Client: How does a nanobody grip a site where small hydrophobic side chains and an exposed strand backbone lie among charged residues? My target is a VRR-NUC domain from Gammaproteobacteria.

Target sequence: MTTVRESAIEKHLRVEVRKAGGVAYKFISPGVRGVPDRVVLLPGGRIVFVECKAPGEKPRPDQLRCHAKLHALGFDVVVLDSKNLEGIL

Starting nanobody: QVQLVETGGGLVQPGGSLRLSCTASGFTFSSGYMTWYRQAPGKQRELVAVIDPSGGDTNYTDSVRGRFTISRDNTKNMVYLQMNSLKPEDTAVYYCNVYFRSSWGQGTQVTVSS

Co-folded model of the target and the binder:
């Protein structure tokens, strides 16, 4: 049930990023826990890491630590739990 | 544009308390994951605390758990960090941020010294 709503949010992300001339690739890092679900690549070399969640779901502690590391390195991170793409587009 | 301004730092003795404030503008504050980070000289910036958009969930790095409290006021677009039982190892520049901004402001200096 919550997976279906997360998938709708993820689809919305992919569609809108494509309309903006970008791509939202699935991000997998074997051996590293908590990486965001998607890496969003936008024109001009812009990169946004996106963690998709069903509405009301929160990142796990390992995800929060990974998000903080990426953010401290200078990359934008978005926890996306709705169709509002502020911070991405 | 996103603007986040940190205030409330200062010099305090071990065991003392400080409350940091962060004023936010230029984004939908009530939808942002807000954070406090700190950076001591010669060290990497580290997460201190994070608070979800509603203010209902918080998380802390282990070294501050039980001593620091992050909170937010969505009606005033403010984030706070209450720091109790301060230790010399808490000395750092403290930064407020939101996850979708990867640049940093000036921060506010906290110095814990006997």
């Amino acid at each position: 049930m919550t997976t279906v709503r997360e998938s709708a949010i993820e689809k919305h992300l992919r569609v809108e990023v494509r309309k903006a001339g970008g791509v939202a690739y699935k991000f997998i890092s074997p051996g590293v826990r908590g990486v965001p679900d998607r890496v969003v690549l936008l024109p001009g070399g812009r990169i946004v890491f996106v963690e998709c969640k069903a509405p009301g779901e929160k990142p796990r502690p390992d995800q929060l630590r990974c998000h903080a590391k990426l953010h401290a390195l200078g990359f934008d991170v978005v926890v996306l739990d709705s169709k509002n793409l502020e911070g991405i587009l | 544009q996103v603007q986040l301004v940190e205030t409330g730092g200062g010099l305090v003795q071990p065991g003392g308390s400080l409350r940091l404030s962060c004023t936010a503008s230029g984004f939908t504050f009530s939808s942002g994951y807000m954070t406090w980070y700190r950076q001591a000289p010669g060290k990497q910036r580290e997460l201190v605390a994070v608070i979800d958009p509603s203010g209902g969930d918080t998380n802390y790095t282990d070294s501050v758990r039980g001593r620091f409290t992050i909170s937010r006021d969505n009606t005033k677009n403010m984030v706070y960090l209450q720091m109790n039982s301060l230790k010399p190892e808490d000395t750092a520049v403290y930064y407020c941020n939101v996850y979708f901004r990867s640049s940093w402001g000036q921060g506010t200096q906290v110095t814990v010294s006997s």

Consultant: It has to combine packing with hydrogen bonds. The binder's CDR3 pairs with the backbone of target V77, and its framework covers the target helix at A68, H71 and A72. On the flanks, CDR1 meets target E86 and CDR2 meets target K58. All structures and binding outcomes here are computed, not measured.

Client: With the starting design as the current lead, what does S31→N + D52→R do?

Consultant: It is predicted to bind more weakly. Binder S31 only grazes target E86, but D52 forms a salt bridge with target K58. The mutant cannot be placed reliably. Arginine may repel that lysine, though the two replacements are not separated.

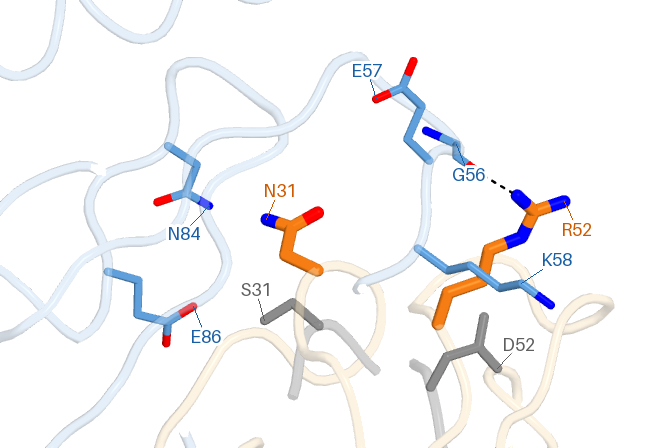
S31→N + D52→R, with old side chains gray, new ones orange and target residues, including K58 and E86, blue. In every panel, a dashed line is a polar contact in that particular model; the text counts only contacts that most of the models share.

Client: What about G56→D in CDR2?

Consultant: Predicted affinity is about the same. The glycine has no steady contact, whereas aspartate forms a salt bridge with target K58. Binder D57 stops packing against that lysine, so one contact may simply substitute for another. Glycine stays.

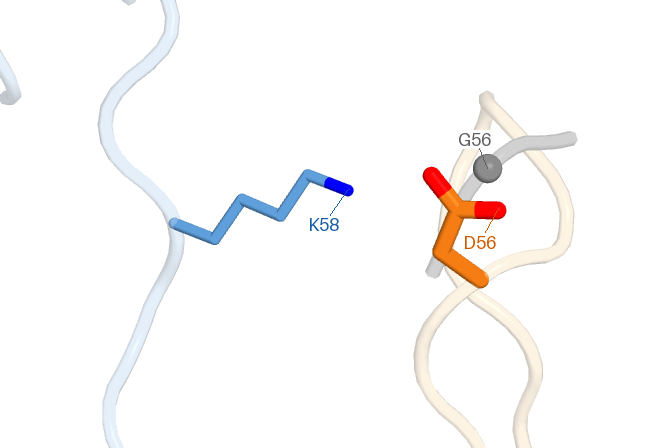
G56→D beside target K58.

Client: And N59→G + F100→L?

Consultant: This mutant scores below the current lead. In CDR2, N59 brushes target P61 and L64, while CDR3's F100 pairs with the target V77 backbone and rests against E86 and G87. With no dependable model of the new complex, neither replacement can be singled out.

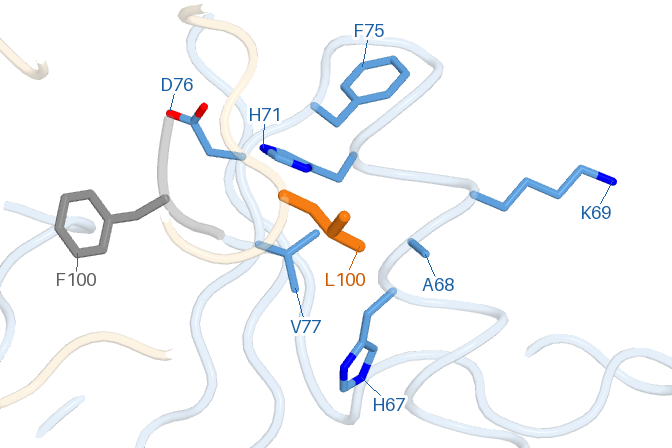
F100→L laid onto the earlier design's pose, with target residues including H71 and V77.

Client: How does F100→W fare alone?

Consultant: The predicted effect is neutral, so it is not kept. Tryptophan retains the backbone bond to target V77 and the contact with G87, and trades E86 for V78. Binder V98 loses its backbone hydrogen bond to target H71. The larger ring seems to fit without adding anything overall.

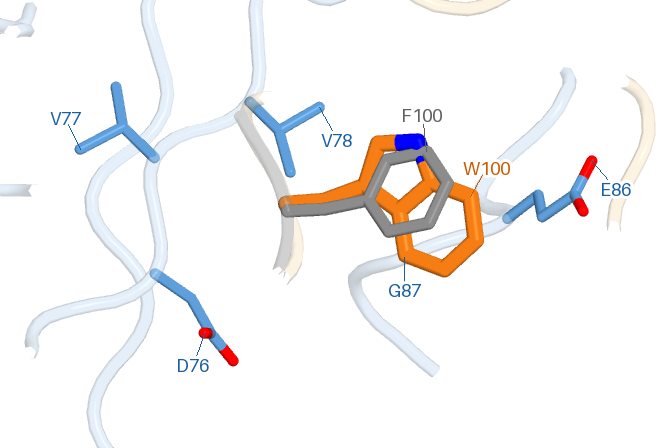
F100→W with target V77, V78, E86 and G87.

Client: What happens with S54→Y?

Consultant: Predicted affinity is lower. This CDR2 serine makes only glancing contact with target K58, and the mutant's position is uncertain. A bulky ring might crowd the loop, but the contacts do not establish that.

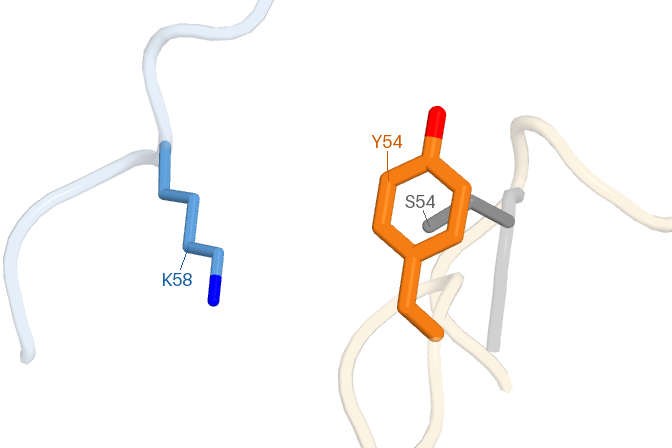
S54→Y near target K58.

Client: And N97→E + F100→Y, both in CDR3?

Consultant: The pair is predicted to bind worse. Binder N97 lies against target H71, and F100 against target E86 and G87. No trustworthy arrangement emerges afterward. Burying a carboxylate could be costly, but the tyrosine's hydroxyl could also be responsible.

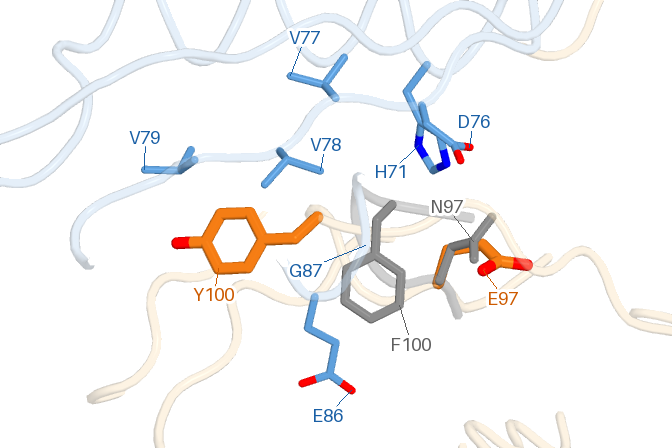
N97→E + F100→Y with target residues including H71, V77 and E86.

Client: What does V98→R + R101→P give?

Consultant: The predicted effect is negative. Both original CDR3 residues hydrogen-bond to target H71 through their backbones, and the new contacts are unresolved. Proline restricts the backbone and arginine adds bulk and charge, so either might distort the loop.

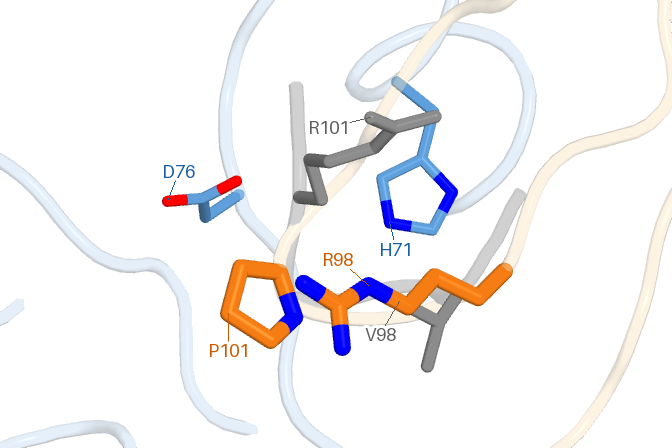
V98→R + R101→P with target H71 and D76.

Client: How about S102→L?

Consultant: It scores below the current lead. Binder S102 nestles against target G74, F75 and D76, hydrogen-bonding to the G74 backbone and to D76. The mutant has no reliable placement, but leucine lacks serine's hydroxyl and probably needs more room.

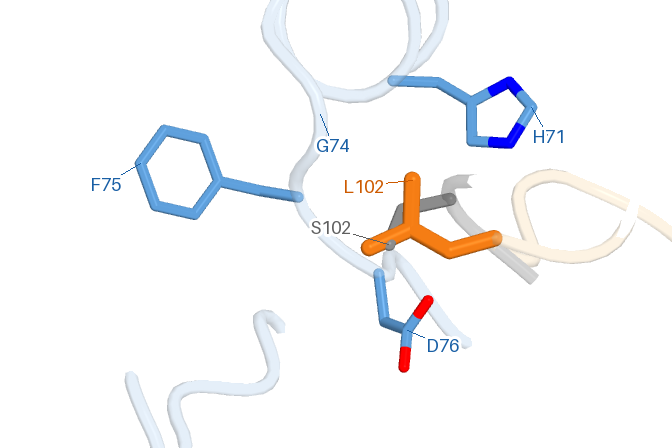
S102→L near target G74, F75 and D76.

Client: And S102→N?

Consultant: That is also predicted to bind more weakly, again with uncertain geometry. Asparagine can form hydrogen bonds, so polarity alone appears insufficient. Serine's short reach may be what suits target G74 and D76.

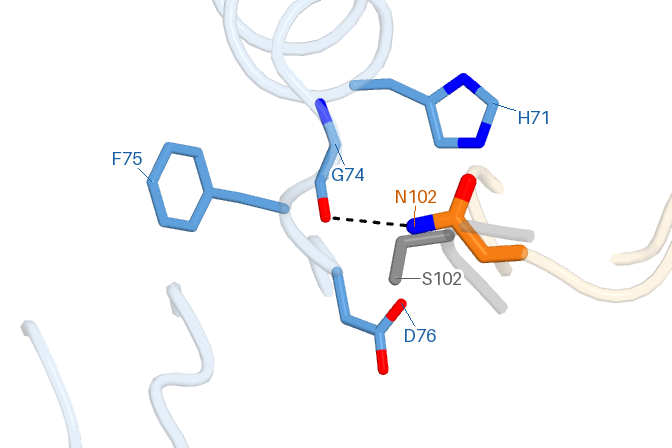
S102→N with target H71, G74, F75 and D76.

Client: What does D52→Y do?

Consultant: Predicted binding is essentially unchanged, and aspartate stays. Tyrosine still leans on target K58 but gives up the salt bridge. The binder shifts: its Y33 gains hydrogen bonds to target D81 and the E57 backbone, while its Y37 loses those to target A68 and H71, and its L47 leaves A68. These gains and losses plausibly cancel.

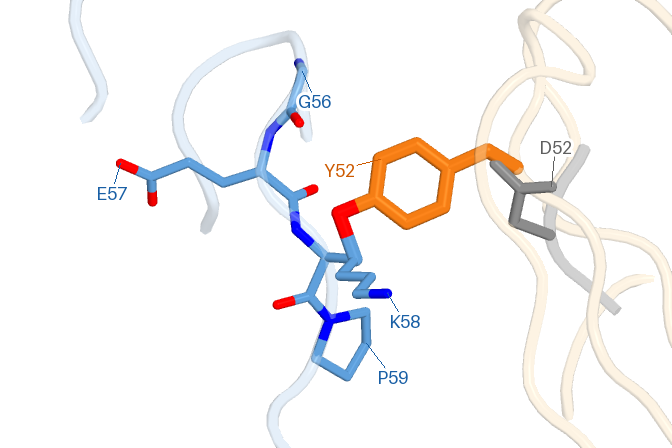
D52→Y with target E57, K58 and P59.

Client: What about Y99→L in CDR3?

Consultant: This mutant is predicted to bind more tightly and becomes the current lead. Tyrosine lies against target H67, V77 and V79. Leucine contacts H71 and V77, keeping the backbone bond to V77. A smaller aliphatic side chain may fit better between the target's helix and strand.

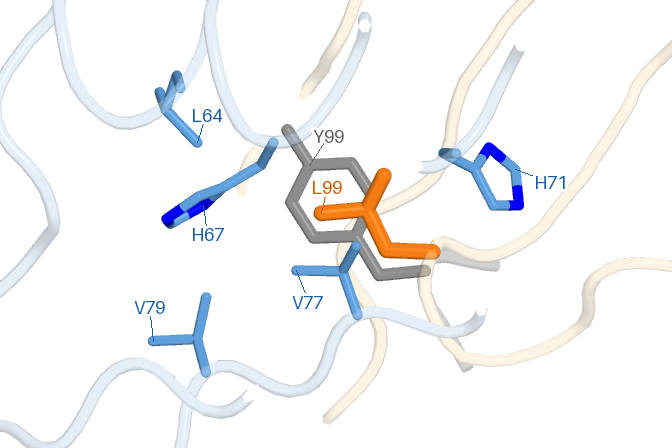
Y99→L among target H67, H71, V77 and V79.

Client: On that background, how does N59→I + F100→L fare?

Consultant: Predicted affinity is higher, and both replacements are carried forward. Where N59 just skims target P61, isoleucine packs against P61, L64 and R65. L100 keeps its contacts with target V77 and G87 and adds V78 and E86. There are possible costs: binder L99 and R101 lose backbone bonds to target V77 and H71, respectively, and binder R65 approaches the like-charged target R65.

F100→L also appears in the lower-scoring pair with N59→G, which suggests that hydrophobic packing at 59 helps. The backgrounds differ, however, so neither replacement is isolated.

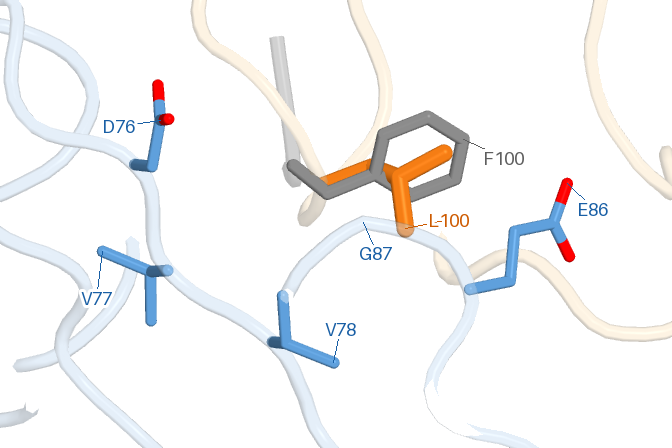
F100→L with target V77, V78, E86 and G87.

Client: And L99→I + S102→P?

Consultant: It is predicted to bind worse than the current lead. At 99, packing moves from target H67 and H71 to H67, A68 and V77. Proline touches target H71, G74, F75 and D76 but lacks serine's backbone hydrogen bond to D76. Binder R101 gains a salt bridge to D76, while binder T28 loses its hydrogen bonds to target E86. The lost bonds may outweigh the added contacts.

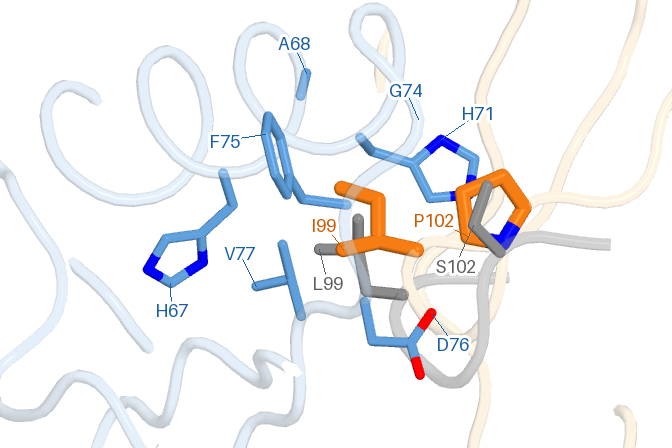
L99→I + S102→P with target residues including H67, H71, D76 and V77.

Client: What does F27→L do in CDR1?

Consultant: Predicted affinity is far lower, with no credible placement of the mutant. Binder F27 hardly reaches target E86, so direct contacts do not explain the drop. Its ring may support the shape of CDR1.

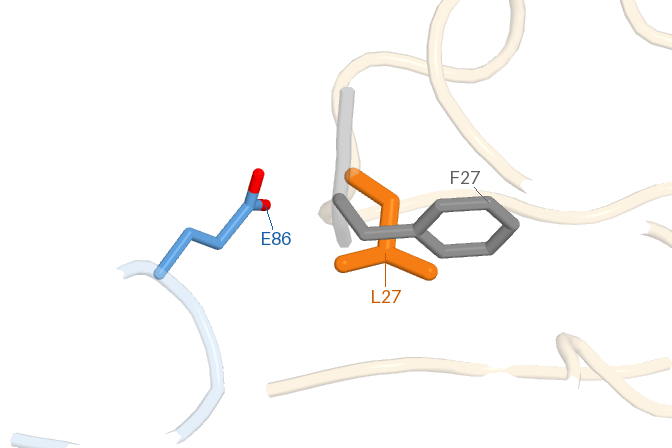
F27→L laid onto the earlier design's pose, near target E86.

Client: How about T28→R + L99→V?

Consultant: The predicted effect is strongly negative. Binder T28 hydrogen-bonds to target E86, and L99 rests on target H67 and H71. The new interface is too uncertain to show whether arginine pairs with the glutamate. Losing threonine's geometry, shortening the side chain at 99, or both could be the cause.

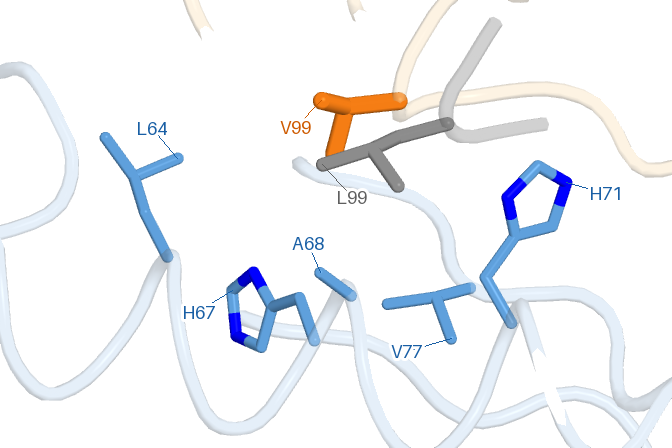
L99→V with target L64, H67, A68, H71 and V77.

Client: What happens with N97→G?

Consultant: It is predicted to bind far more tightly and becomes the current lead. Asparagine presses against target H71, whereas glycine scarcely meets it. Binder L99 recovers its packing and backbone bond with target V77, and binder R101 its backbone bond to H71. Packing is lost between R101 and target D76, and between binder W104 and target A72. Removing the side chain probably lets CDR3 settle into better hydrogen-bonding geometry.

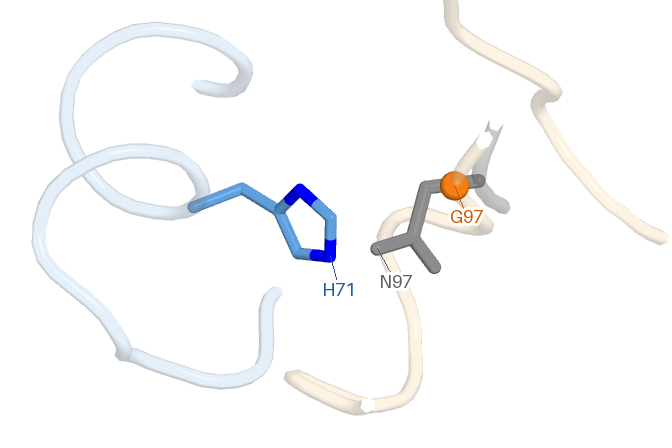
N97→G beside target H71.

Client: And G56→D on this background?

Consultant: It scores about level with the current lead and is not adopted. Aspartate again forms a salt bridge with target K58 where glycine has no stable contact. Binder D52 and D57 already pair with that lysine, so another acid may be redundant.

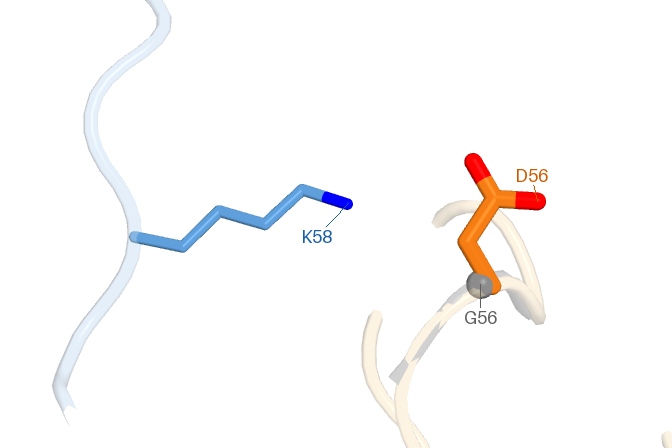
G56→D with target K58.

Client: Which design comes out best overall?

Consultant: The one carrying N59→I + N97→G + Y99→L + F100→L. It is predicted to bind far better than the start, with a confidently modelled interface.

Its sequence: QVQLVETGGGLVQPGGSLRLSCTASGFTFSSGYMTWYRQAPGKQRELVAVIDPSGGDTIYTDSVRGRFTISRDNTKNMVYLQMNSLKPEDTAVYYCGVLLRSSWGQGTQVTVSS

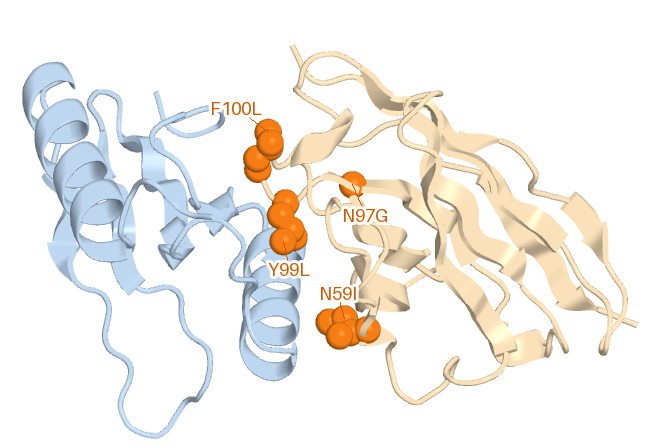
The whole final complex, with the target pale blue, the binder pale orange and the side chains that differ from the start as orange spheres.

Client: So what does this target want from a binder?

Consultant: The predictions favor a CDR3 whose backbone can hydrogen-bond to target V77 and H71. That goes with glycine at binder position 97, leucine at 99, a hydrophobic residue such as leucine at 100, and a small, polar serine at 102 beside target G74 and D76. Framework Y37, L47 and W104 cover the target helix and CDR1's Y33 packs nearby, though none of these is varied.

On the flanks, they favor isoleucine at binder position 59 against target P61, L64 and R65, and keeping binder F27 and T28 near target E86. Target K58 accepts an acid or an aromatic ring at binder position 52, while an extra acid at 56 brings no predicted gain.

The clearest things to avoid in the binder are leucine at 27, tyrosine at 54 and larger side chains at 102. Arginine at 28, 52 or 98, glutamate at 97 and proline at 101 or 102 also look unfavorable, but that evidence comes only from paired replacements.